Nanobody design against a conjugal transfer protein

The target is a conjugal transfer protein from Ligilactobacillus aviarius, possibly a single domain of it: MLNNQSRKKGGYSLECTQKYVNPTGIFTYCGVMPEPVREYVDGKYTDRILANKVYVMQDTPDSKQNPICVKVLQPNLQELQFGQKLTFDNLLACEFFSGNRKDVYFKADNLHLKEAK

The starting nanobody, numbered sequentially along its chain: QVQLQESGGGLVQPGGSLRLSCSASGSDDIFVLMGWYRQALGKQRELVANIESGGTTNYIDSVKGRFTISRDNAKNMVYLQMNSLKPEDTAVYFCNAIYLSNSRSFSMNAYWGQGTQVTVSS

The two are predicted to dock like this:
């Protein structure tokens, strides 16, 4: 019998990412204000921002898309406008299972705004 | 189980108005984002407008000044008032709702309605 080490430990992988999105594709910013992720040191959060969570929808020809939240490892995020097109560097997902529930987390190193024209 | 139900679609002449409604049932949580998407025949579903739980609204350029989104957080309702309708607004309109339901870390749950047809034709 395989032990728990053979289960996916929630590590980020391209295989997991491709179940949900095209990681090199174009996304649309959904307008929710980015949520800062702050540094955690000695049991408390500091004022230092390490990343920002950004809400996006992937542009695909498929009519069934869900918005996703991507943790972008950019402390000083560019100003984003609703509906703006963007891409990510190294977009990866992982799955986390708790009971009967599956959560999918997304991260990326950077985002880049796409020129509209 | 969360369920979204749209209503208010129909056939109107150019320049007419419609009001779409969407009710969300099966959750006591306040949705962080509710919105409307539309899909015209043969095209991708596109974001039209959304509204955050705090009241901030967003619109795509082609509907600004014509469409107004609003929400009632106590009833988990979202509305889209569509004025000055044009033939290019013809589409199936889908309600969308998003909430965070995980106490350990943020995770997104997105829900969709079945859609309501809006047809703008002279």
């Amino acid at each position: 019998m395989l032990n728990n080490q053979s289960r996916k430990k929630g590590g980020y992988s391209l295989e997991c990412t491709q179940k949900y999105v095209n990681p090199t594709g174009i996304f649309t910013y959904c307008g929710v204000m980015p949520e800062p992720v702050r540094e955690y040191v000695d049991g408390k959060y500091t004022d230092r921002i390490l990343a920002n969570k950004v809400y996006v929808m992937q542009d695909t020809p498929d009519s069934k898309q869900n918005p996703i939240c991507v943790k972008v490892l950019q402390p000083n995020l560019q100003e984003l406008q609703f509906g703006q097109k963007l891409t990510f560097d190294n977009l990866l997902a992982c799955e986390f299972f708790s009971g009967n529930r599956k959560d999918v987390y997304f991260k990326a190193d950077n985002l880049h705004l796409k020129e509209a024209k | 189980q969360v369920q979204l139900q749209e209503s208010g679609g129909g056939l109107v002449q150019p320049g007419g108005s419609l009001r779409l409604s969407c009710s969300a049932s099966g959750s006591d949580d306040i949705f962080v984002l509710m919105g409307w998407y539309r899909q015209a025949l043969g095209k991708q579903r596109e974001l039209v407008a959304n509204i955050e739980s705090g009241g901030t609204t967003n619109y795509i350029d082609s509907v600004k000044g014509r469409f107004t989104i609003s929400r009632d957080n106590a009833k988990n309702m979202v509305y889209l008032q569509m004025n000055s309708l044009k033939p290019e607004d013809t589409a199936v309109y889908f309600c969308n709702a998003i909430y965070l339901s995980n106490s350990r870390s943020f995770s997104m749950n997105a829900y969709w309605g079945q859609g309501t047809q809006v047809t703008v034709s002279s």

Every structure here is computed, and the effect of each replacement is inferred from a modelled interface rather than measured.

Step 1. We begin with Y59S in the binder's CDR2, and predicted affinity stays about level. Neither the aromatic ring nor the small serine gives a reliable pose on the target, so we have no contacts to compare. The starting sequence remains our working design.

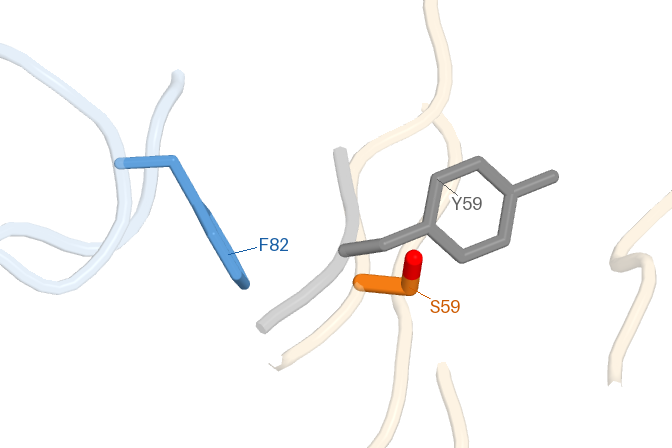
Y59S near target F82, with the old side chain in gray, the new one in orange and the target in blue. Here and below, any dashes link polar atoms that lie close in one sampled model; a bond that most other predictions lack is treated as absent in the text.

Step 2. L33P, in CDR1, underperforms in silico. Proline restricts the backbone and removes an amide hydrogen, which might disturb the loop, but both poses are too uncertain to tell. We keep leucine.

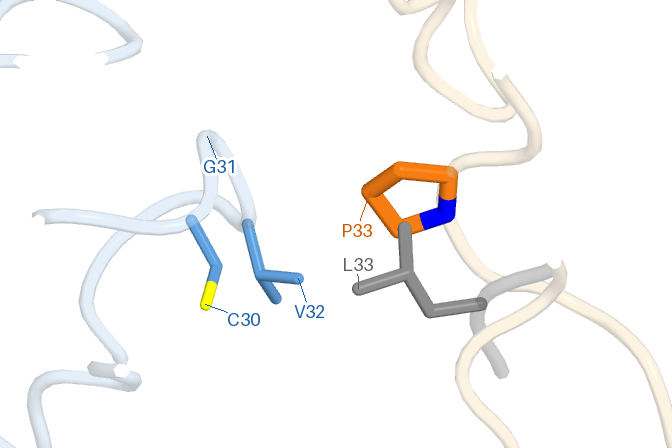
L33P with target C30, G31 and V32.

Step 3. R104E reverses a charge in CDR3 and is computed to be roughly neutral. The binder still has no settled position, so we learn little about which charge suits this spot. Arginine stays.

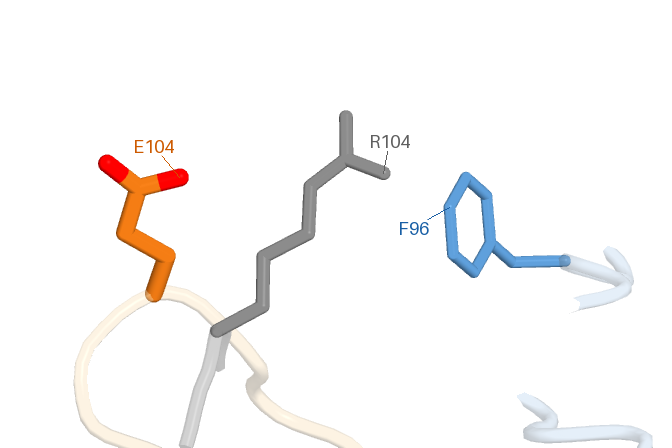
R104E with target F96.

Step 4. Back in CDR2, Y59T makes no appreciable difference to the prediction. Like serine, threonine leaves the placement unresolved, and we retain tyrosine.

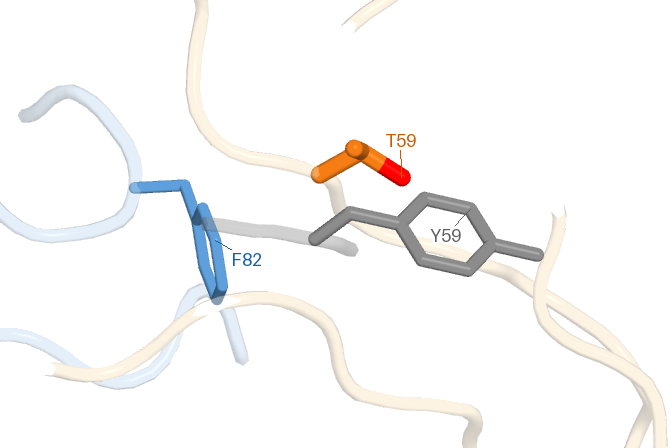
Y59T with target F82.

Step 5. With S107I in CDR3, predicted affinity rises. Where the serine version has no dependable pose, isoleucine now rests against target Y20, V104 and F106. These side chains form a hydrophobic patch, and covering it with a branched hydrocarbon plausibly anchors the loop. I107 enters the working design.

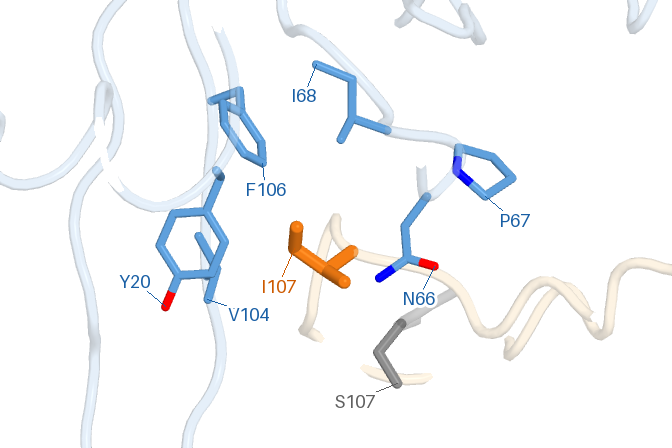
S107I with target Y20, V104 and F106, the old binder laid onto the new pose.

Step 6. Next door, F106L is expected to hurt. The binder's phenylalanine lies against target K53, C69, Y105 and F106, while its backbone forms hydrogen bonds with those of target C69 and V104. With leucine, the model can no longer place the binder reliably. Hydrophobicity alone seems insufficient, perhaps because leucine lacks the reach or shape required. We keep phenylalanine.

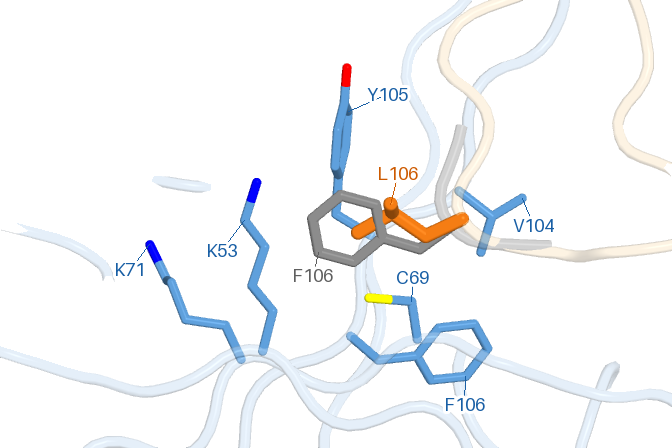
F106L with target K53, C69, V104, Y105 and F106.

Step 7. I107P is computed to be unfavorable. Isoleucine's packing with target Y20, V104 and F106 gives way to an uncertain pose. Proline probably covers less of that patch, and it may bend a stretch of backbone that pairs with the target. Isoleucine stays.

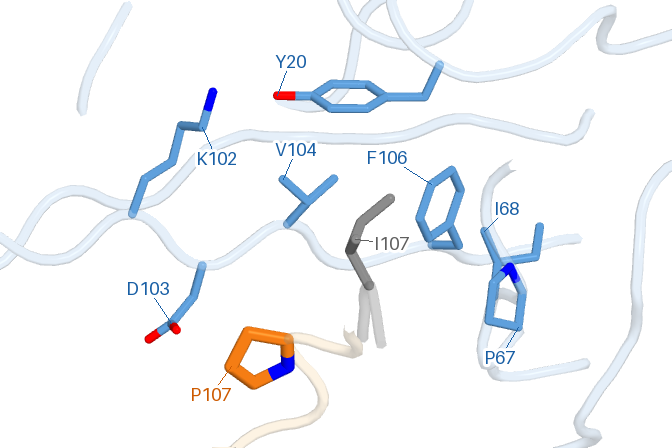
I107P with target Y20, V104 and F106.

Step 8. L100H, also in CDR3, outperforms the working design in silico. Leucine has no consistent partner, and histidine only grazes target Y55. Elsewhere, binder L33 and E52 now pack against target V32, and E52 forms a hydrogen bond to its backbone. Meanwhile, binder R104 leaves target Y105, and binder W112 leaves target M57. The benefit may therefore come from a shift in how the nanobody sits. We carry H100 forward.

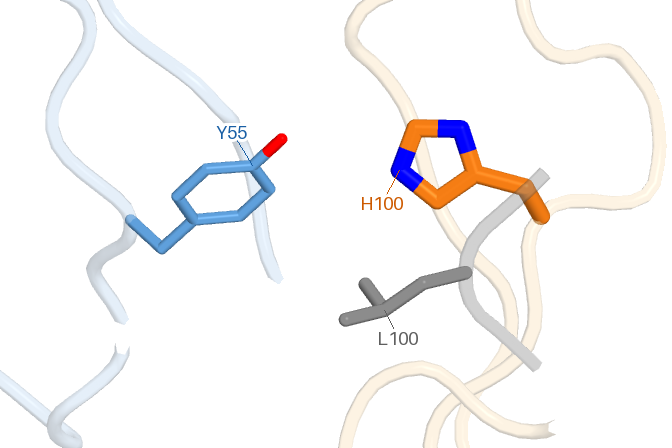
L100H with target Y55.

Step 9. Predicted affinity falls sharply with S105D in CDR3. Serine tucks against target D103 and forms a hydrogen bond to the backbone of target V104, whereas aspartate holds no lasting contact. Binder A110 gains target N66, but binder N102, L47 and I60 lose their contacts with target D103, C30 and F82, respectively. The site likely needs a small hydroxyl side chain, and a negative charge beside target D103 may add to the cost. Serine stays.

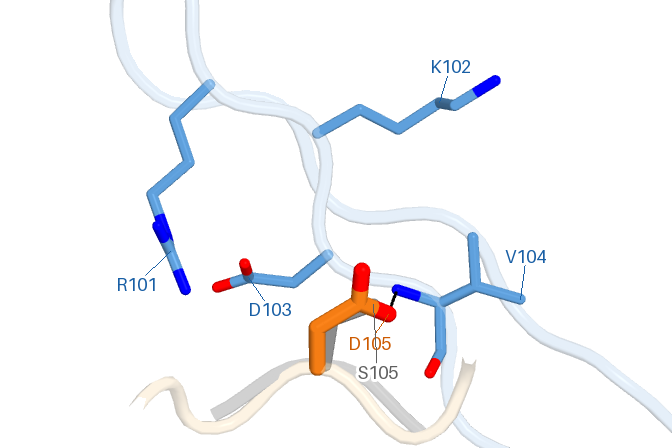
S105D with target R101, K102, D103 and V104.

Step 10. At the same position, S105L underperforms by a wide margin in silico. Leucine cannot reproduce serine's side-chain hydrogen bonding, and the whole pose becomes unreliable. Since an uncharged replacement also fares badly, repulsion cannot be the whole story. Serine's size and hydroxyl are the likelier requirements, and we keep it.

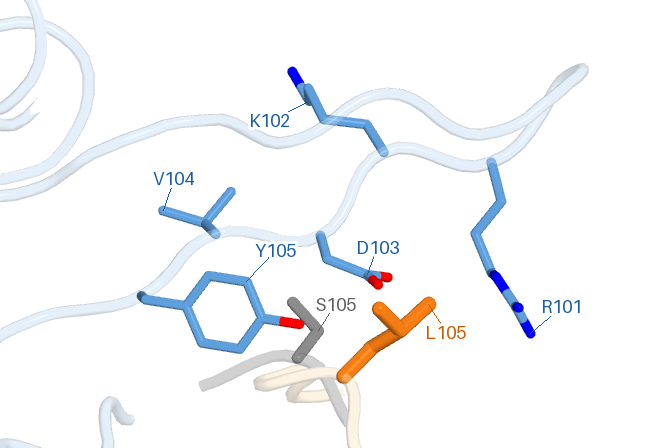
S105L with target D103, V104 and Y105, the variant laid onto the earlier design's pose.

Step 11. N109H, further along CDR3, is expected neither to help nor to hurt. Asparagine brushes target N66 and P67, and histidine brushes only P67. Such light contact suggests there is little packing to lose. The working design is unchanged.

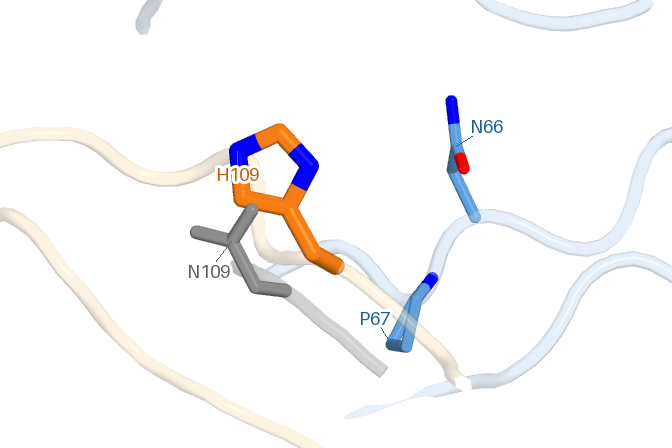
N109H with target N66 and P67.

Step 12. In CDR1, V32F is computed to be strongly favorable. The binder's valine makes no stable contact, but phenylalanine reaches target V32 and Y55. A large ring is well suited to bridging an aliphatic and an aromatic side chain. That apparently outweighs losing binder L47's packing against target C30 and binder E52's hydrogen bond to the backbone of target V32. F32 joins the working design.

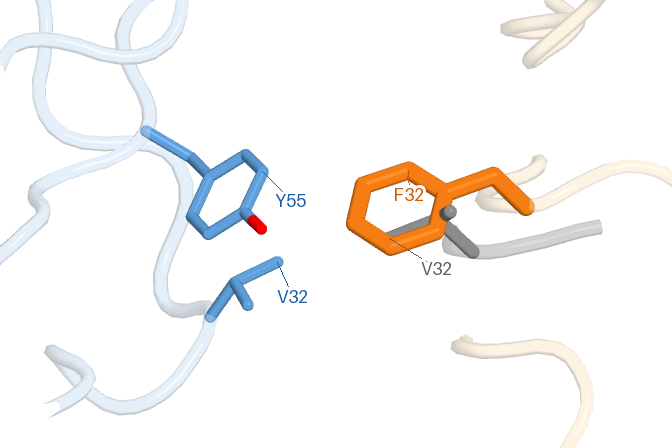
V32F with target V32 and Y55.

Step 13. F106M in CDR3 performs about as well as the working design in silico. Methionine preserves the backbone hydrogen bonds to target C69 and V104 and the packing with target C69, Y105 and F106, while trading target K53 for V70 and K71. Its long, flexible chain may fit where leucine does not, although leucine was tried on an earlier design. With no clear gain, phenylalanine stays.

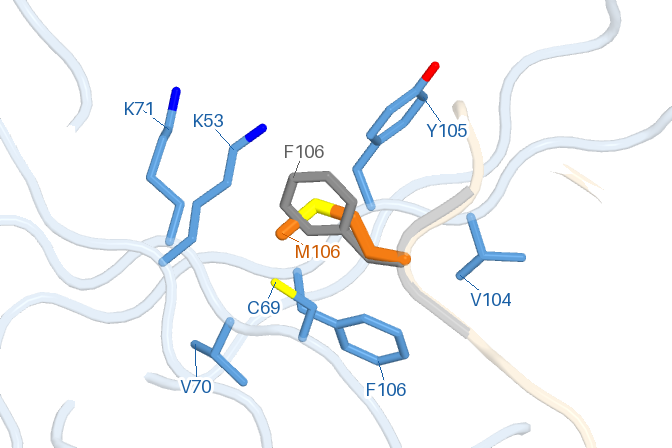
F106M with target K53, C69, V70, K71, Y105 and F106.

Step 14. S103G leaves predicted affinity essentially where it is. Neither residue at this CDR3 position engages the target consistently, so the side chain appears dispensable. We retain serine.

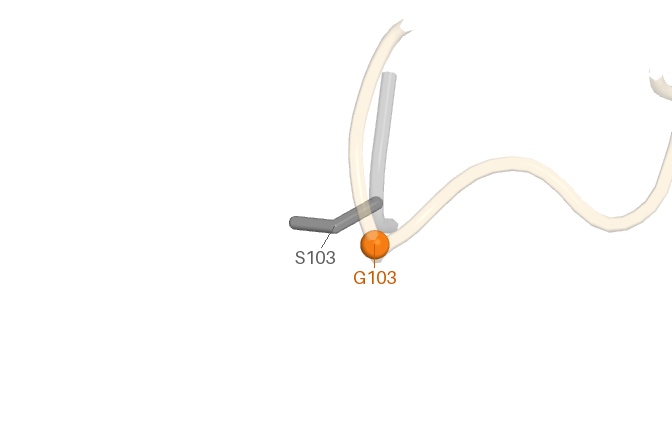
S103G, with no target residue close enough to be drawn.

Step 15. Near the start of CDR3, I98V is computed to have little effect. Isoleucine packs against target M57 and P67, and the shorter valine keeps only P67. The reach to M57 seems to add little, but the working design keeps isoleucine.

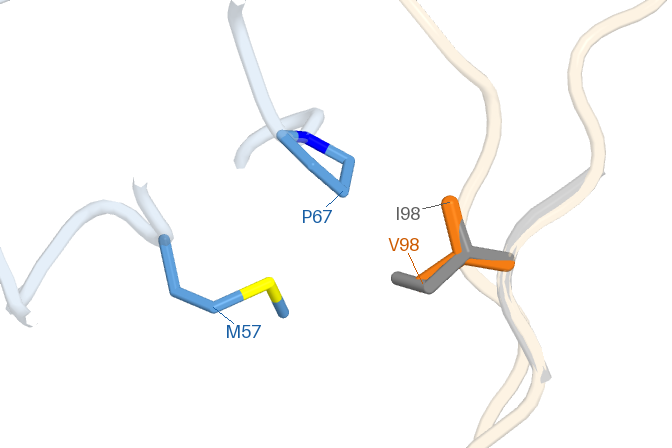
I98V with target M57 and P67.

Step 16. N109D in CDR3 is expected to help. Aspartate has nearly the shape of asparagine and skims the same target residues, N66 and P67, so the contacts do not explain the gain. A longer-range effect of the negative charge is possible, but no salt bridge appears here. We carry D109 forward.

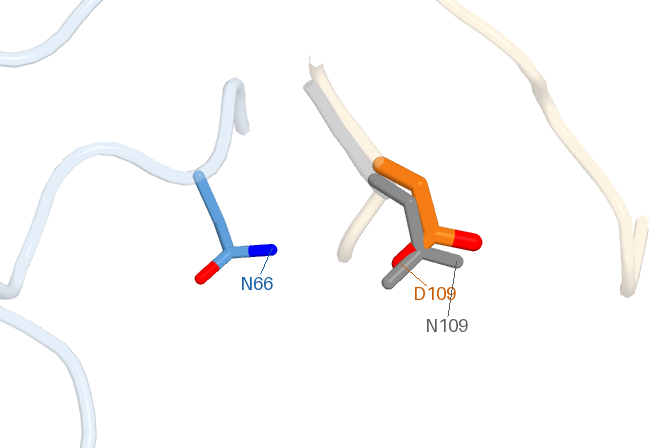
N109D with target N66.

Step 17. With F32I in CDR1, predicted affinity falls. Phenylalanine spans target V32 and Y55, while isoleucine loses Y55 and makes only glancing contact with V32. The contacts of binder L47 with target C30 and binder E52 with the target V32 backbone return, and binder N102 meets target R101, but these do not compensate. Together with valine, this suggests that the position needs a ring's reach and flat surface. Phenylalanine stays.

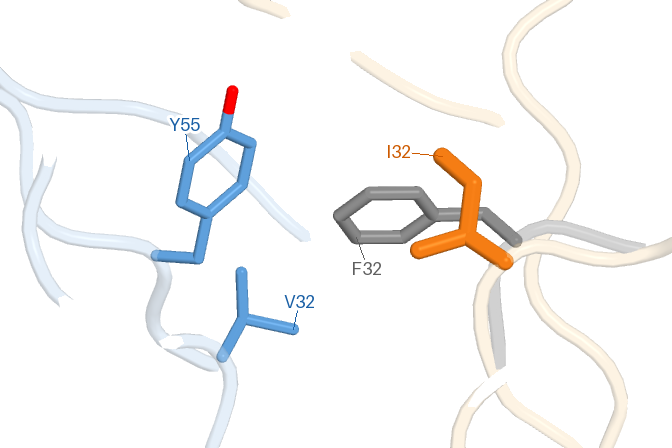
F32I with target V32 and Y55.

Step 18. L33Q, in CDR1, comes out about even in silico. Leucine packs against target C30 and V32, whereas glutamine forms a hydrogen bond to the backbone of C30. Binder L47 regains target C30 and binder E52 regains its hydrogen bond to target V32, while binder I98 loses target M57. The polar gains seem roughly to balance the lost packing, and we keep leucine.

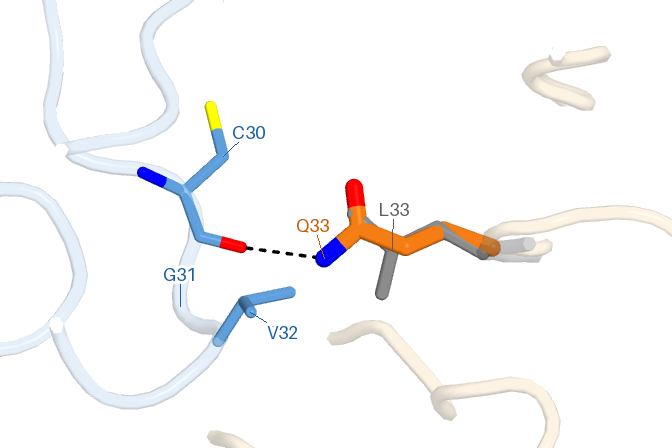
L33Q with target C30, G31 and V32.

The best design overall is the one from step 16, carrying V32F, L100H, S107I and N109D. It far outperforms the starting nanobody in silico, and its interface is predicted with confidence.

Its sequence is: QVQLQESGGGLVQPGGSLRLSCSASGSDDIFFLMGWYRQALGKQRELVANIESGGTTNYIDSVKGRFTISRDNAKNMVYLQMNSLKPEDTAVYFCNAIYHSNSRSFIMDAYWGQGTQVTVSS

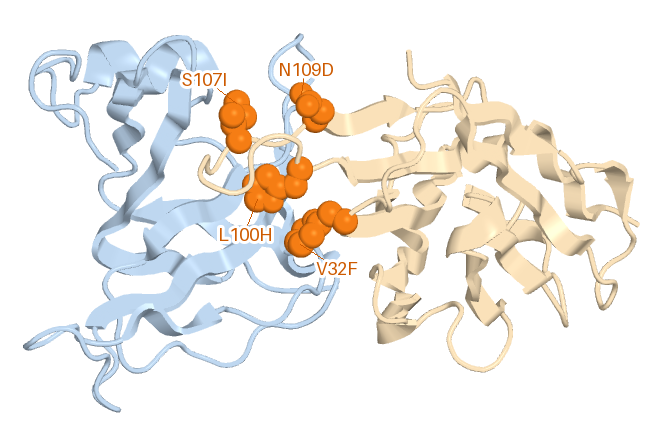
The whole final complex, with the target in pale blue, the binder in pale orange and the side chains that differ from the start as orange spheres.

So what does this target want? The predictions favor an interface centered on binder residues 105 to 108, whose backbone forms hydrogen bonds with target N66, P67, C69 and V104. Along this stretch they favor serine at 105, phenylalanine or methionine at 106, and isoleucine at 107 to cover target Y20 and V104. Binder M108 packs against target Y55, P67 and I68, though no replacement tests it. In CDR1, they favor phenylalanine at 32, bridging target V32 and Y55, with leucine or glutamine at 33. Histidine at 100 and aspartate at 109 are also preferred, for less evident reasons.

Around this core, binder L47, N50, N58 and I60 gather on target F82, and binder D61 and R104 form salt bridges with target K117 and D103, respectively. None of these is tested in the settled pose, so their individual value is unknown.

The predictions argue against aspartate or leucine at binder position 105, leucine at 106, serine or proline at 107, proline at 33, and valine or isoleucine at 32. Above all, they favor keeping CDR3 paired with the target's backbone and covering the neighboring hydrophobic patches with side chains of sufficient reach.